Scientist: The target is a polymerase beta nucleotidyltransferase domain-containing protein from Chloroflexota.

Target sequence: MSHHISPEQLARYRETHRKRREARARALAARREQAWAEARKAARLLKEEFGAQRVVLFGSLVREGGRFFDERSDIDLAVWGMGWRDLLRAWSRLNASPFTFAFDVMLIEDARPSLRERIEHEGVNL

Starting minibinder: MRRERRRELYREALEKLEELKDLIDSDEYDEFRSNVEDVFRRILESGGGDPARAERLLRKMNRVVDFLIERVLEEAEEEEERR

Here is the predicted structure of the unmutated complex.
């Protein structure tokens, strides 16, 4: 038969679960902070080495305070002024050491009008 | 099984690039090809502990290759229209 859970056992289970949720929330917050730091480094690299004139961070890291940015999320960058012939090489540089996050790089001229509008309104210039 | 899928995605990217061979300079083709090879190597080196992440990145690489192909074709069409 299933055993009866005492009030004390239930309280212990609730405390353990709460601690796990809090630890996860702290880890995700630290991860978001590191993602912002890497995004700024990536923007510098794109401007200095690939001719980018403007780099905007958008997507899950920005939307709603990063609420949906998790362990599987990419850092999404929109780029002005970089030539399309450089895209693959730039993407390769951002997805290798010393960077630890996965980056998605989009040239602004390839954004559909609705996405471009969201990037302009919600994105953060780096 | 997952290793085979990753190699398939890499082969797919190279096969698509080969379609550009007659449309662009051989030096430019070699550079694109070298970049795809470098991306694949870097993904395997960094993603060996997470096969799902590696597969996702290889799918993104294929989308970048598709984008390059579209741009090459657009330039060819623009040159044709100027004649």
């Amino acid at each position: 038969m299933s055993h009866h859970i005492s009030p004390e056992q239930l309280a212990r289970y609730r405390e353990t679960h709460r601690k796990r949720r809090e630890a996860r929330a702290r880890a995700l917050a630290a991860r978001r902070e590191q993602a912002w730091a890497e995004a700024r480094k990536a923007a510098r690299l794109l401007k200095e080495e690939f001719g980018a004139q403007r780099v905007v961070l958008f997507g899950s890291l920005v939307r709603e305070g990063g609420r949906f940015f998790d362990e599987r999320s990419d850092i999404d960058l929109a780029v002005w002024g970089m030539g399309w012939r450089d895209l693959l090489r730039a993407w390769s540089r951002l997805n290798a050491s010393p960077f630890t996050f996965a980056f998605d790089v989009m040239l602004i001229e390839d954004a559909r009008p609705s996405l471009r509008e969201r990037i302009e309104h919600e994105g953060v210039n780096l | 099984m997952r290793r085979e899928r990753r190699r398939e995605l890499y082969r797919e990217a190279l096969e698509k690039l080969e379609e550009l061979k007659d449309l662009i300079d051989s030096d430019e083709y070699d550079e694109f090809r070298s970049n795809v090879e470098d991306v694949f190597r870097r993904i395997l080196e960094s993603g060996g502990g997470d096969p799902a992440r590696a597969e996702r990145l290889l799918r993104k690489m294929n989308r970048v290759v598709d984008f390059l192909i579209e741009r090459v074709l657009e330039e060819a069409e623009e040159e044709e229209e100027r004649r």

All structures and binding effects here are computed, not measured.

Quick sanity check on glycine in place of the binder's Arg42: gain, loss, or wash?

Colleague: A predicted wash. Arg42 hydrogen-bonds to the target's Ser92 and rests against Ala96. Glycine makes no lasting contact, so those interactions seem dispensable.

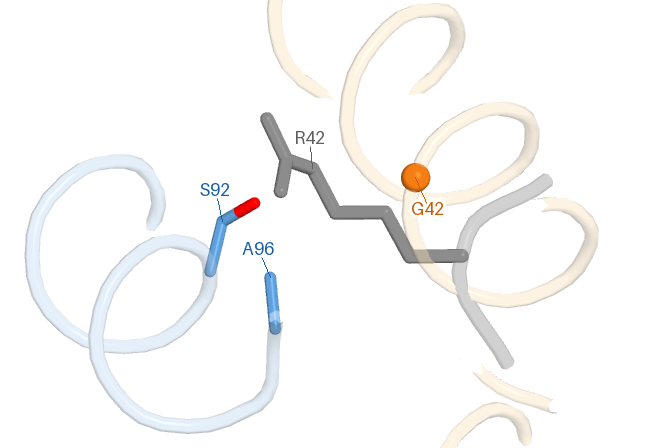
Glycine in place of Arg42 near Ser92 and Ala96, with the old side chain gray, the new orange and target residues blue. These views use one predicted model apiece and draw its polar contacts as dashes; some don't hold up in repeat predictions, and the text doesn't count them.

Scientist: With leucine in place of Phe32, does the binder bind more or less avidly?

Colleague: Apparently neither; predicted binding looks unchanged. Phe32 only grazes the target's Arg85 and Leu88, and leucine still brushes Leu88, so little is at stake.

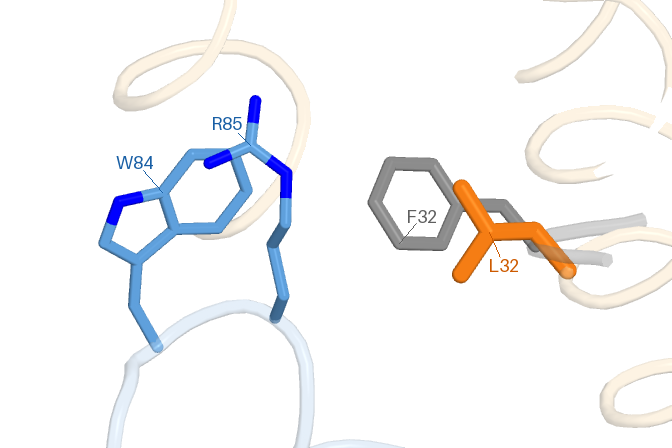
Leucine in place of Phe32, with the target's Trp84 and Arg85.

Scientist: With phenylalanine in place of Arg71, how well does it bind?

Colleague: Less well than before, the model predicts. Arg71 lies against the target's Trp84 and forms a salt bridge with Asp110. Phenylalanine touches both, plus Leu107, but cannot pair with a charge. The binder's Phe67 also loses the target's Leu87 and Leu107, so the new ring may compete with its neighbor.

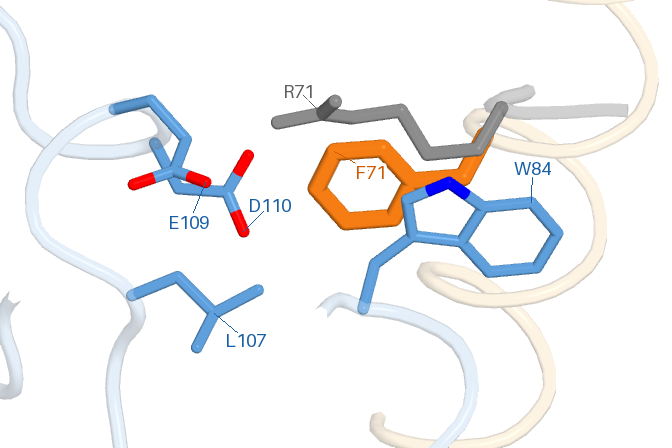
Phenylalanine in place of Arg71, with the target's Trp84, Leu107, Glu109 and Asp110.

Scientist: Arginine in place of Lys60, phenylalanine in place of Leu68 and alanine in place of Arg71: gain, loss, or wash?

Colleague: A large predicted loss, and the model cannot place the binder reliably. Originally, Lys60 bridges the target's Asp74 and Asp104, while Leu68 sits against Trp84 and Leu88. Alanine cannot keep the Asp110 salt bridge, and the bulkier replacements may fit poorly, but no single mutation can be blamed.

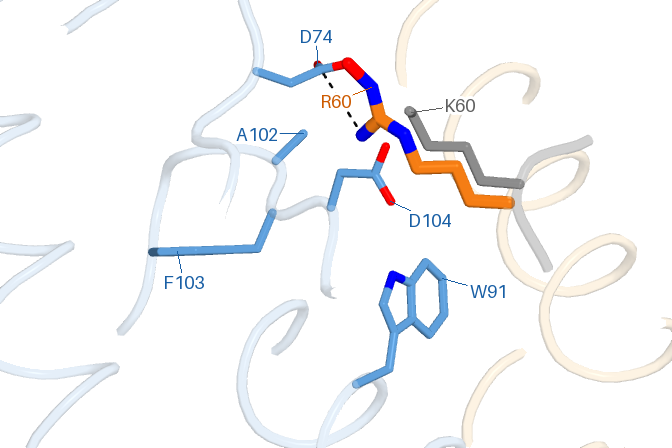
Arginine in place of Lys60, with the target's Asp74, Trp91, Ala102, Phe103 and Asp104.

Scientist: More or less avid with leucine in place of Asn35 and tyrosine in place of Arg56?

Colleague: Neither, by the prediction. Leucine meets the target's Leu88 and Arg89 as asparagine does. Tyrosine hydrogen-bonds to Asp74, which Arg56 only skims, but the added contact brings no evident benefit.

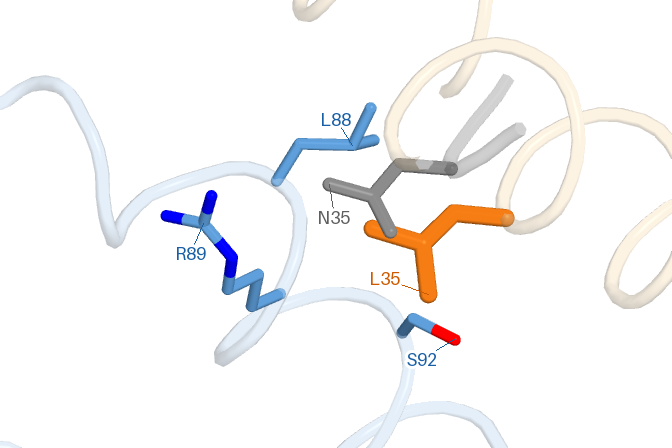
Leucine in place of Asn35, with the target's Leu88, Arg89 and Ser92.

Scientist: How well does it bind with phenylalanine in place of Arg56 and aspartate in place of Lys60?

Colleague: Far less well, in the model, with no dependable binding arrangement. Aspartate puts a negative charge where lysine pairs with the target's Asp74 and Asp104. Repulsion is a plausible cause, though the phenylalanine may contribute.

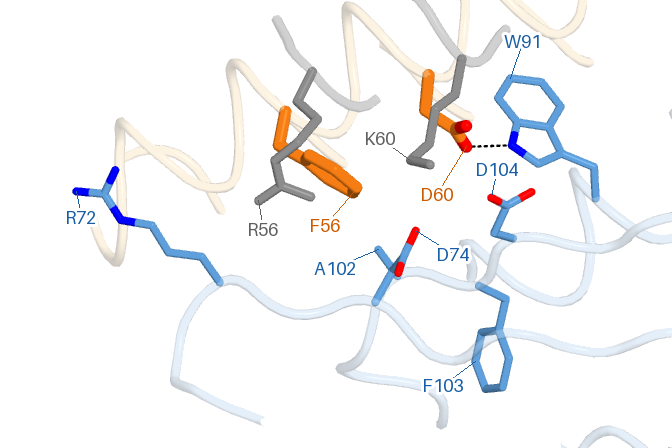
Aspartate in place of Lys60 and phenylalanine in place of Arg56, near the target's Arg72, Asp74, Trp91 and Asp104.

Scientist: Asparagine in place of Arg42 and proline in place of Val72: gain, loss, or wash?

Colleague: A predicted loss. Asparagine keeps the target's Ala96 but drops the Ser92 hydrogen bond. Proline still touches the target's Trp84, but the binder's Phe67 no longer does. Since glycine is tolerated at 42, I suspect proline, which lacks a backbone hydrogen-bond donor and may distort the third helix.

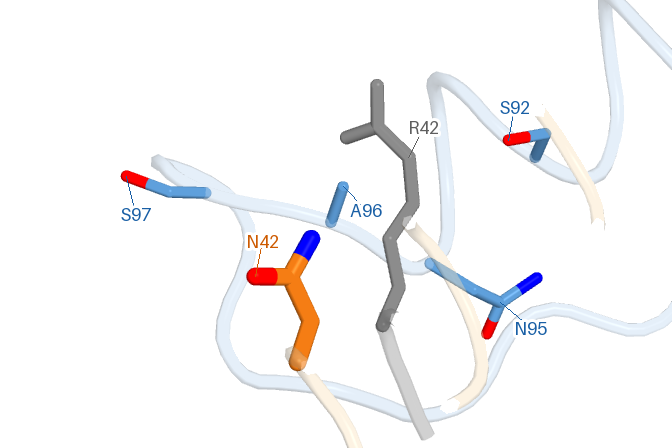
Asparagine in place of Arg42, with the target's Ser92, Asn95, Ala96 and Ser97.

Scientist: More or less avid with lysine in place of Arg71?

Colleague: More avid, the prediction suggests, and this variant becomes the working design. Lysine preserves both the contact with the target's Trp84 and the Asp110 salt bridge. Elsewhere, the binder's Val39 gains the target's Leu88, while its Asn35 loses Arg89. These shifts don't clearly explain the improvement.

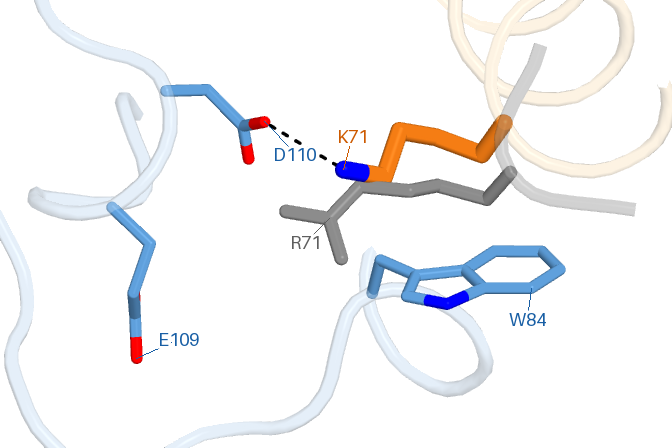
Lysine in place of Arg71, with the target's Trp84, Glu109 and Asp110.

Scientist: How well does it bind with asparagine in place of Phe67, serine in place of Leu68 and aspartate in place of Glu75?

Colleague: Predicted binding is far weaker. Phe67 covers the target's Trp84, Leu87, Leu107 and Asp110, whereas asparagine just brushes Asp110. Serine keeps Trp84 but loses Leu88, and the shorter aspartate loses the salt bridge to Arg85. Together they probably strip too much from this largely hydrophobic patch.

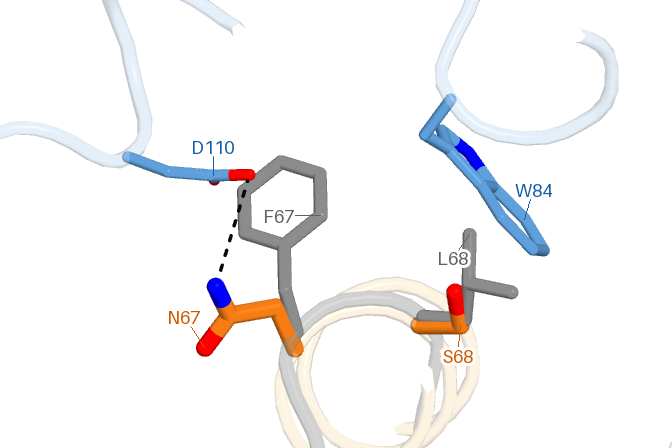
Asparagine in place of Phe67 and serine in place of Leu68 near the target's Trp84 and Asp110, with the old binder overlaid on the new pose.

Scientist: Asparagine in place of Asp38 and isoleucine in place of Val64: gain, loss, or wash?

Colleague: A predicted gain, and both enter the working design. Position 38 has no stable target contact either way. Isoleucine meets the target's Leu87, Leu88 and Trp91, as valine does. Its extra carbon may fill that hydrophobic space better, though removing the charge at 38 could also matter.

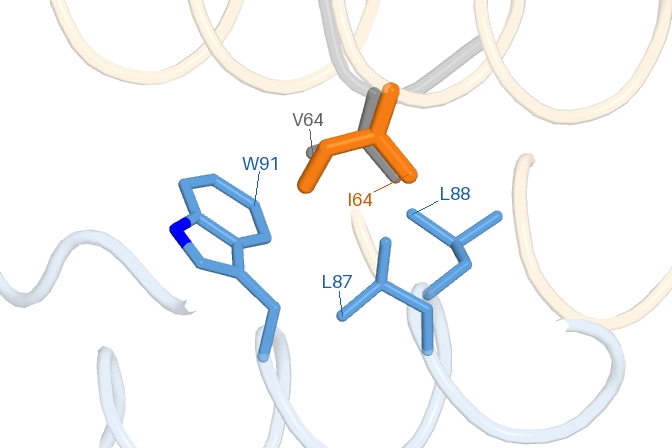
Isoleucine in place of Val64, with the target's Leu87, Leu88 and Trp91.

Scientist: More or less avid with tyrosine in place of Leu57?

Colleague: Less avid, as modelled. Leucine nestles against the target's Trp91 and Asn95. Tyrosine leaves both for Ala102, perhaps because its ring is too large for the same spot.

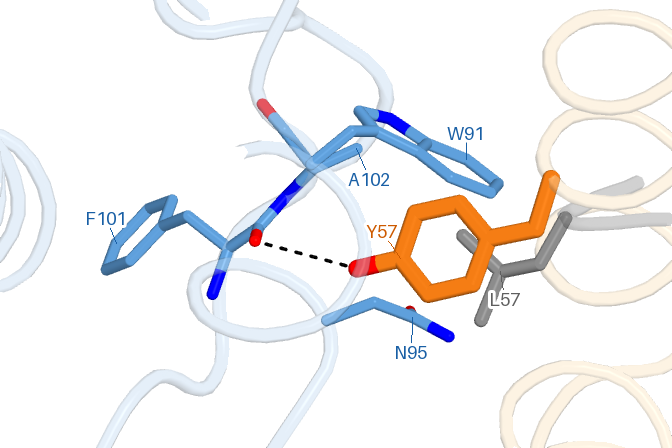
Tyrosine in place of Leu57, with the target's Trp91, Asn95, Phe101 and Ala102.

Scientist: And how well does it bind with isoleucine in place of Leu57?

Colleague: Better than before, by the prediction, so it joins the working design. Isoleucine retains the target's Trp91 and Asn95. On the second helix, the binder's Glu31 and Asn35 pick up the target's Arg89, and its Phe32 settles against Leu88 as Val39 lets go. The different branching may seat the helices better.

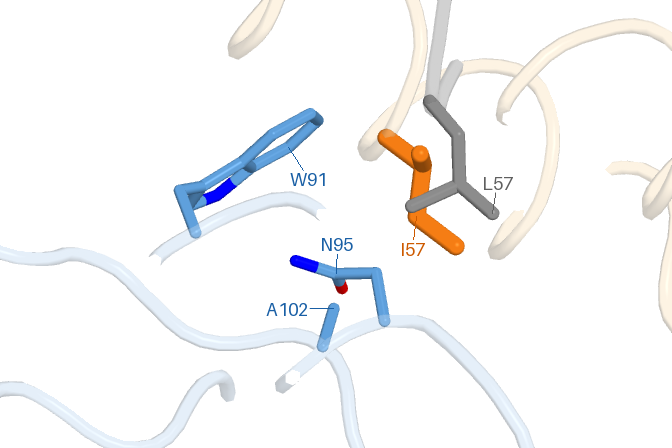
Isoleucine in place of Leu57, with the target's Trp91, Asn95 and Ala102.

Scientist: Tyrosine in place of Phe32, lysine in place of Ser46 and lysine in place of Arg53: gain, loss, or wash?

Colleague: A predicted gain, and all three carry forward. Tyrosine keeps the target's Leu88, and position 46 stays out of steady contact. Arg53 hydrogen-bonds to the backbone of the target's Thr100 and Phe101; lysine keeps the Thr100 bond and leans against Phe101. The binder's Arg56 also closes onto the target's Asp74. The credit can't be divided.

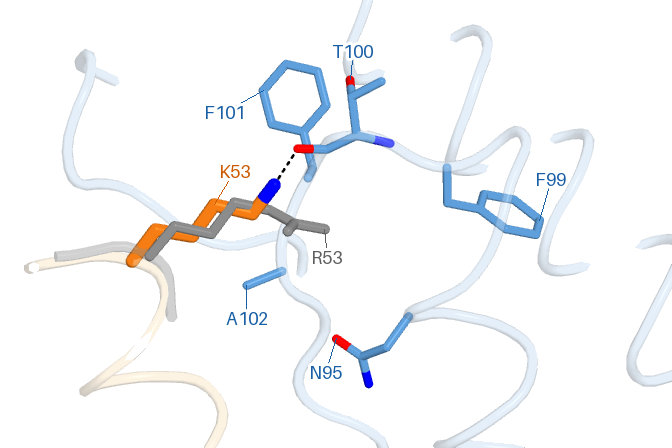
Lysine in place of Arg53, with the target's Asn95, Phe99, Thr100, Phe101 and Ala102.

Scientist: More or less avid with glutamine in place of Leu68?

Colleague: Less avid, the model suggests. Glutamine stays against the target's Trp84 and hydrogen-bonds to its backbone, but gives up Leu88. That bond apparently doesn't repay the lost hydrophobic contact.

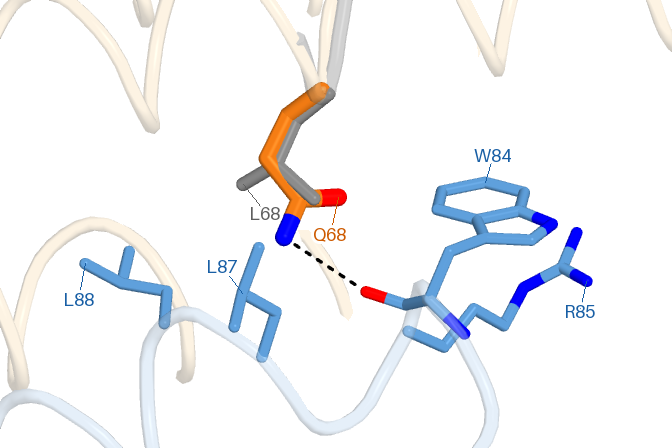
Glutamine in place of Leu68, with the target's Trp84, Arg85, Leu87 and Leu88.

Scientist: How well does it bind with isoleucine in place of Val36, alanine in place of Phe67 and isoleucine in place of Leu68?

Colleague: About as well as before, in the prediction. Alanine surrenders all of Phe67's contacts, but Ile68 keeps the target's Trp84 and Leu88, and Ile36 presses against Leu88, which valine hardly reaches. Either the isoleucines compensate, or the ring matters less than its contacts suggest.

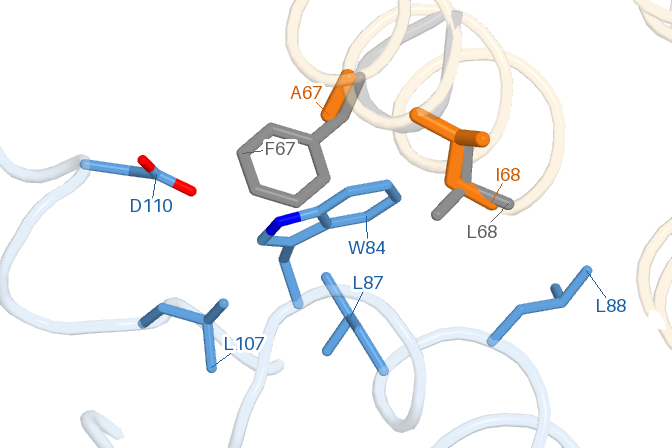
Alanine in place of Phe67 and isoleucine in place of Leu68, with the target's Trp84, Leu87, Leu88, Leu107 and Asp110.

Scientist: Glutamate in place of Tyr32 and leucine in place of Phe67: gain, loss, or wash?

Colleague: A large predicted loss, with no trustworthy docked structure. Glutamate brings a charge where tyrosine meets the target's hydrophobic Leu88, and leucine shrinks the side chain facing Trp84 and Leu107. Since the previous variant tolerates alanine at 67, glutamate is my suspect, though neither mutation appears alone.

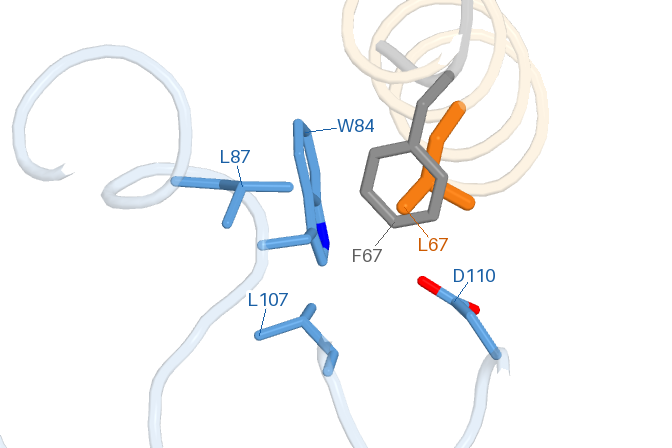
Leucine in place of Phe67, with the target's Trp84, Leu87, Leu107 and Asp110.

Scientist: More or less avid with arginine in place of Glu28 and histidine in place of Arg56?

Colleague: Apparently neither; computed binding looks unchanged. Position 28 trades a salt bridge with the target's Arg85 for one with Asp86. Histidine hydrogen-bonds to Asp74, replacing arginine's salt bridge, while the binder's Arg63 loses its pairing with the target's Asp104. The exchanges may roughly cancel.

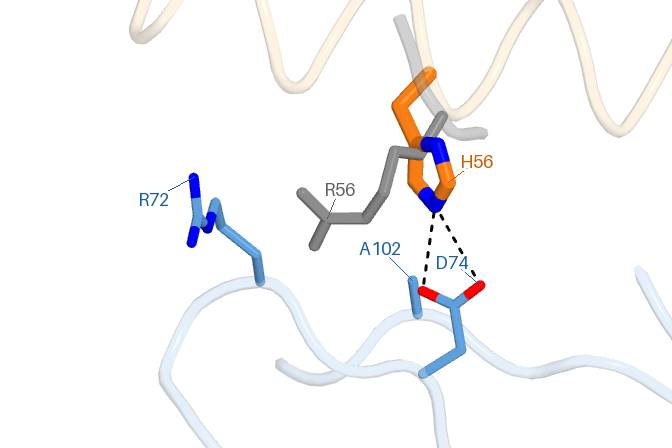
Histidine in place of Arg56, with the target's Arg72, Asp74 and Ala102.

Scientist: Which design comes out best overall?

Colleague: The working design carrying Tyr32, Asn38, Lys46, Lys53, Ile57, Ile64 and Lys71. It is predicted to bind far better than the start, with a confidently modelled interface.

Final sequence: MRRERRRELYREALEKLEELKDLIDSDEYDEYRSNVENVFRRILEKGGGDPAKAERILRKMNRIVDFLIEKVLEEAEEEEERR

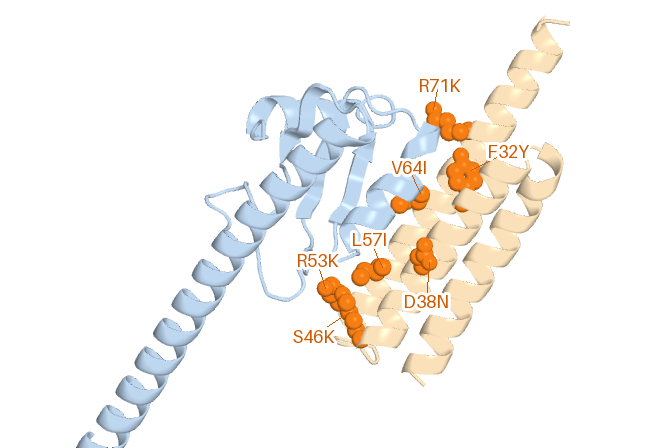
The final complex, with the target pale blue, the binder pale orange and side chains that differ from the start as orange spheres.

Scientist: So what does this target want from a binder?

Colleague: The predictions favor hydrophobic side chains along the target helix bearing Trp84, Leu87, Leu88 and Trp91. On the binder, that means isoleucine at 57 and 64, methionine at 61, leucine or perhaps isoleucine at 68, and an uncharged residue such as tyrosine at 32. Phe67 covers much of the patch but can be replaced in at least one combination.

Around that core, they favor lysine at binder position 60 for the target's Asp74 and Asp104, at 71 for Asp110, and possibly at 53 for the Thr100 loop. Binder positions 28, 35, 42 and 56 look more forgiving.

They argue against tyrosine at 57, phenylalanine at 71 and polar residues at 68. With less certainty, because these come with other mutations, they also disfavor negative charge at 32 or 60 and proline within the third helix.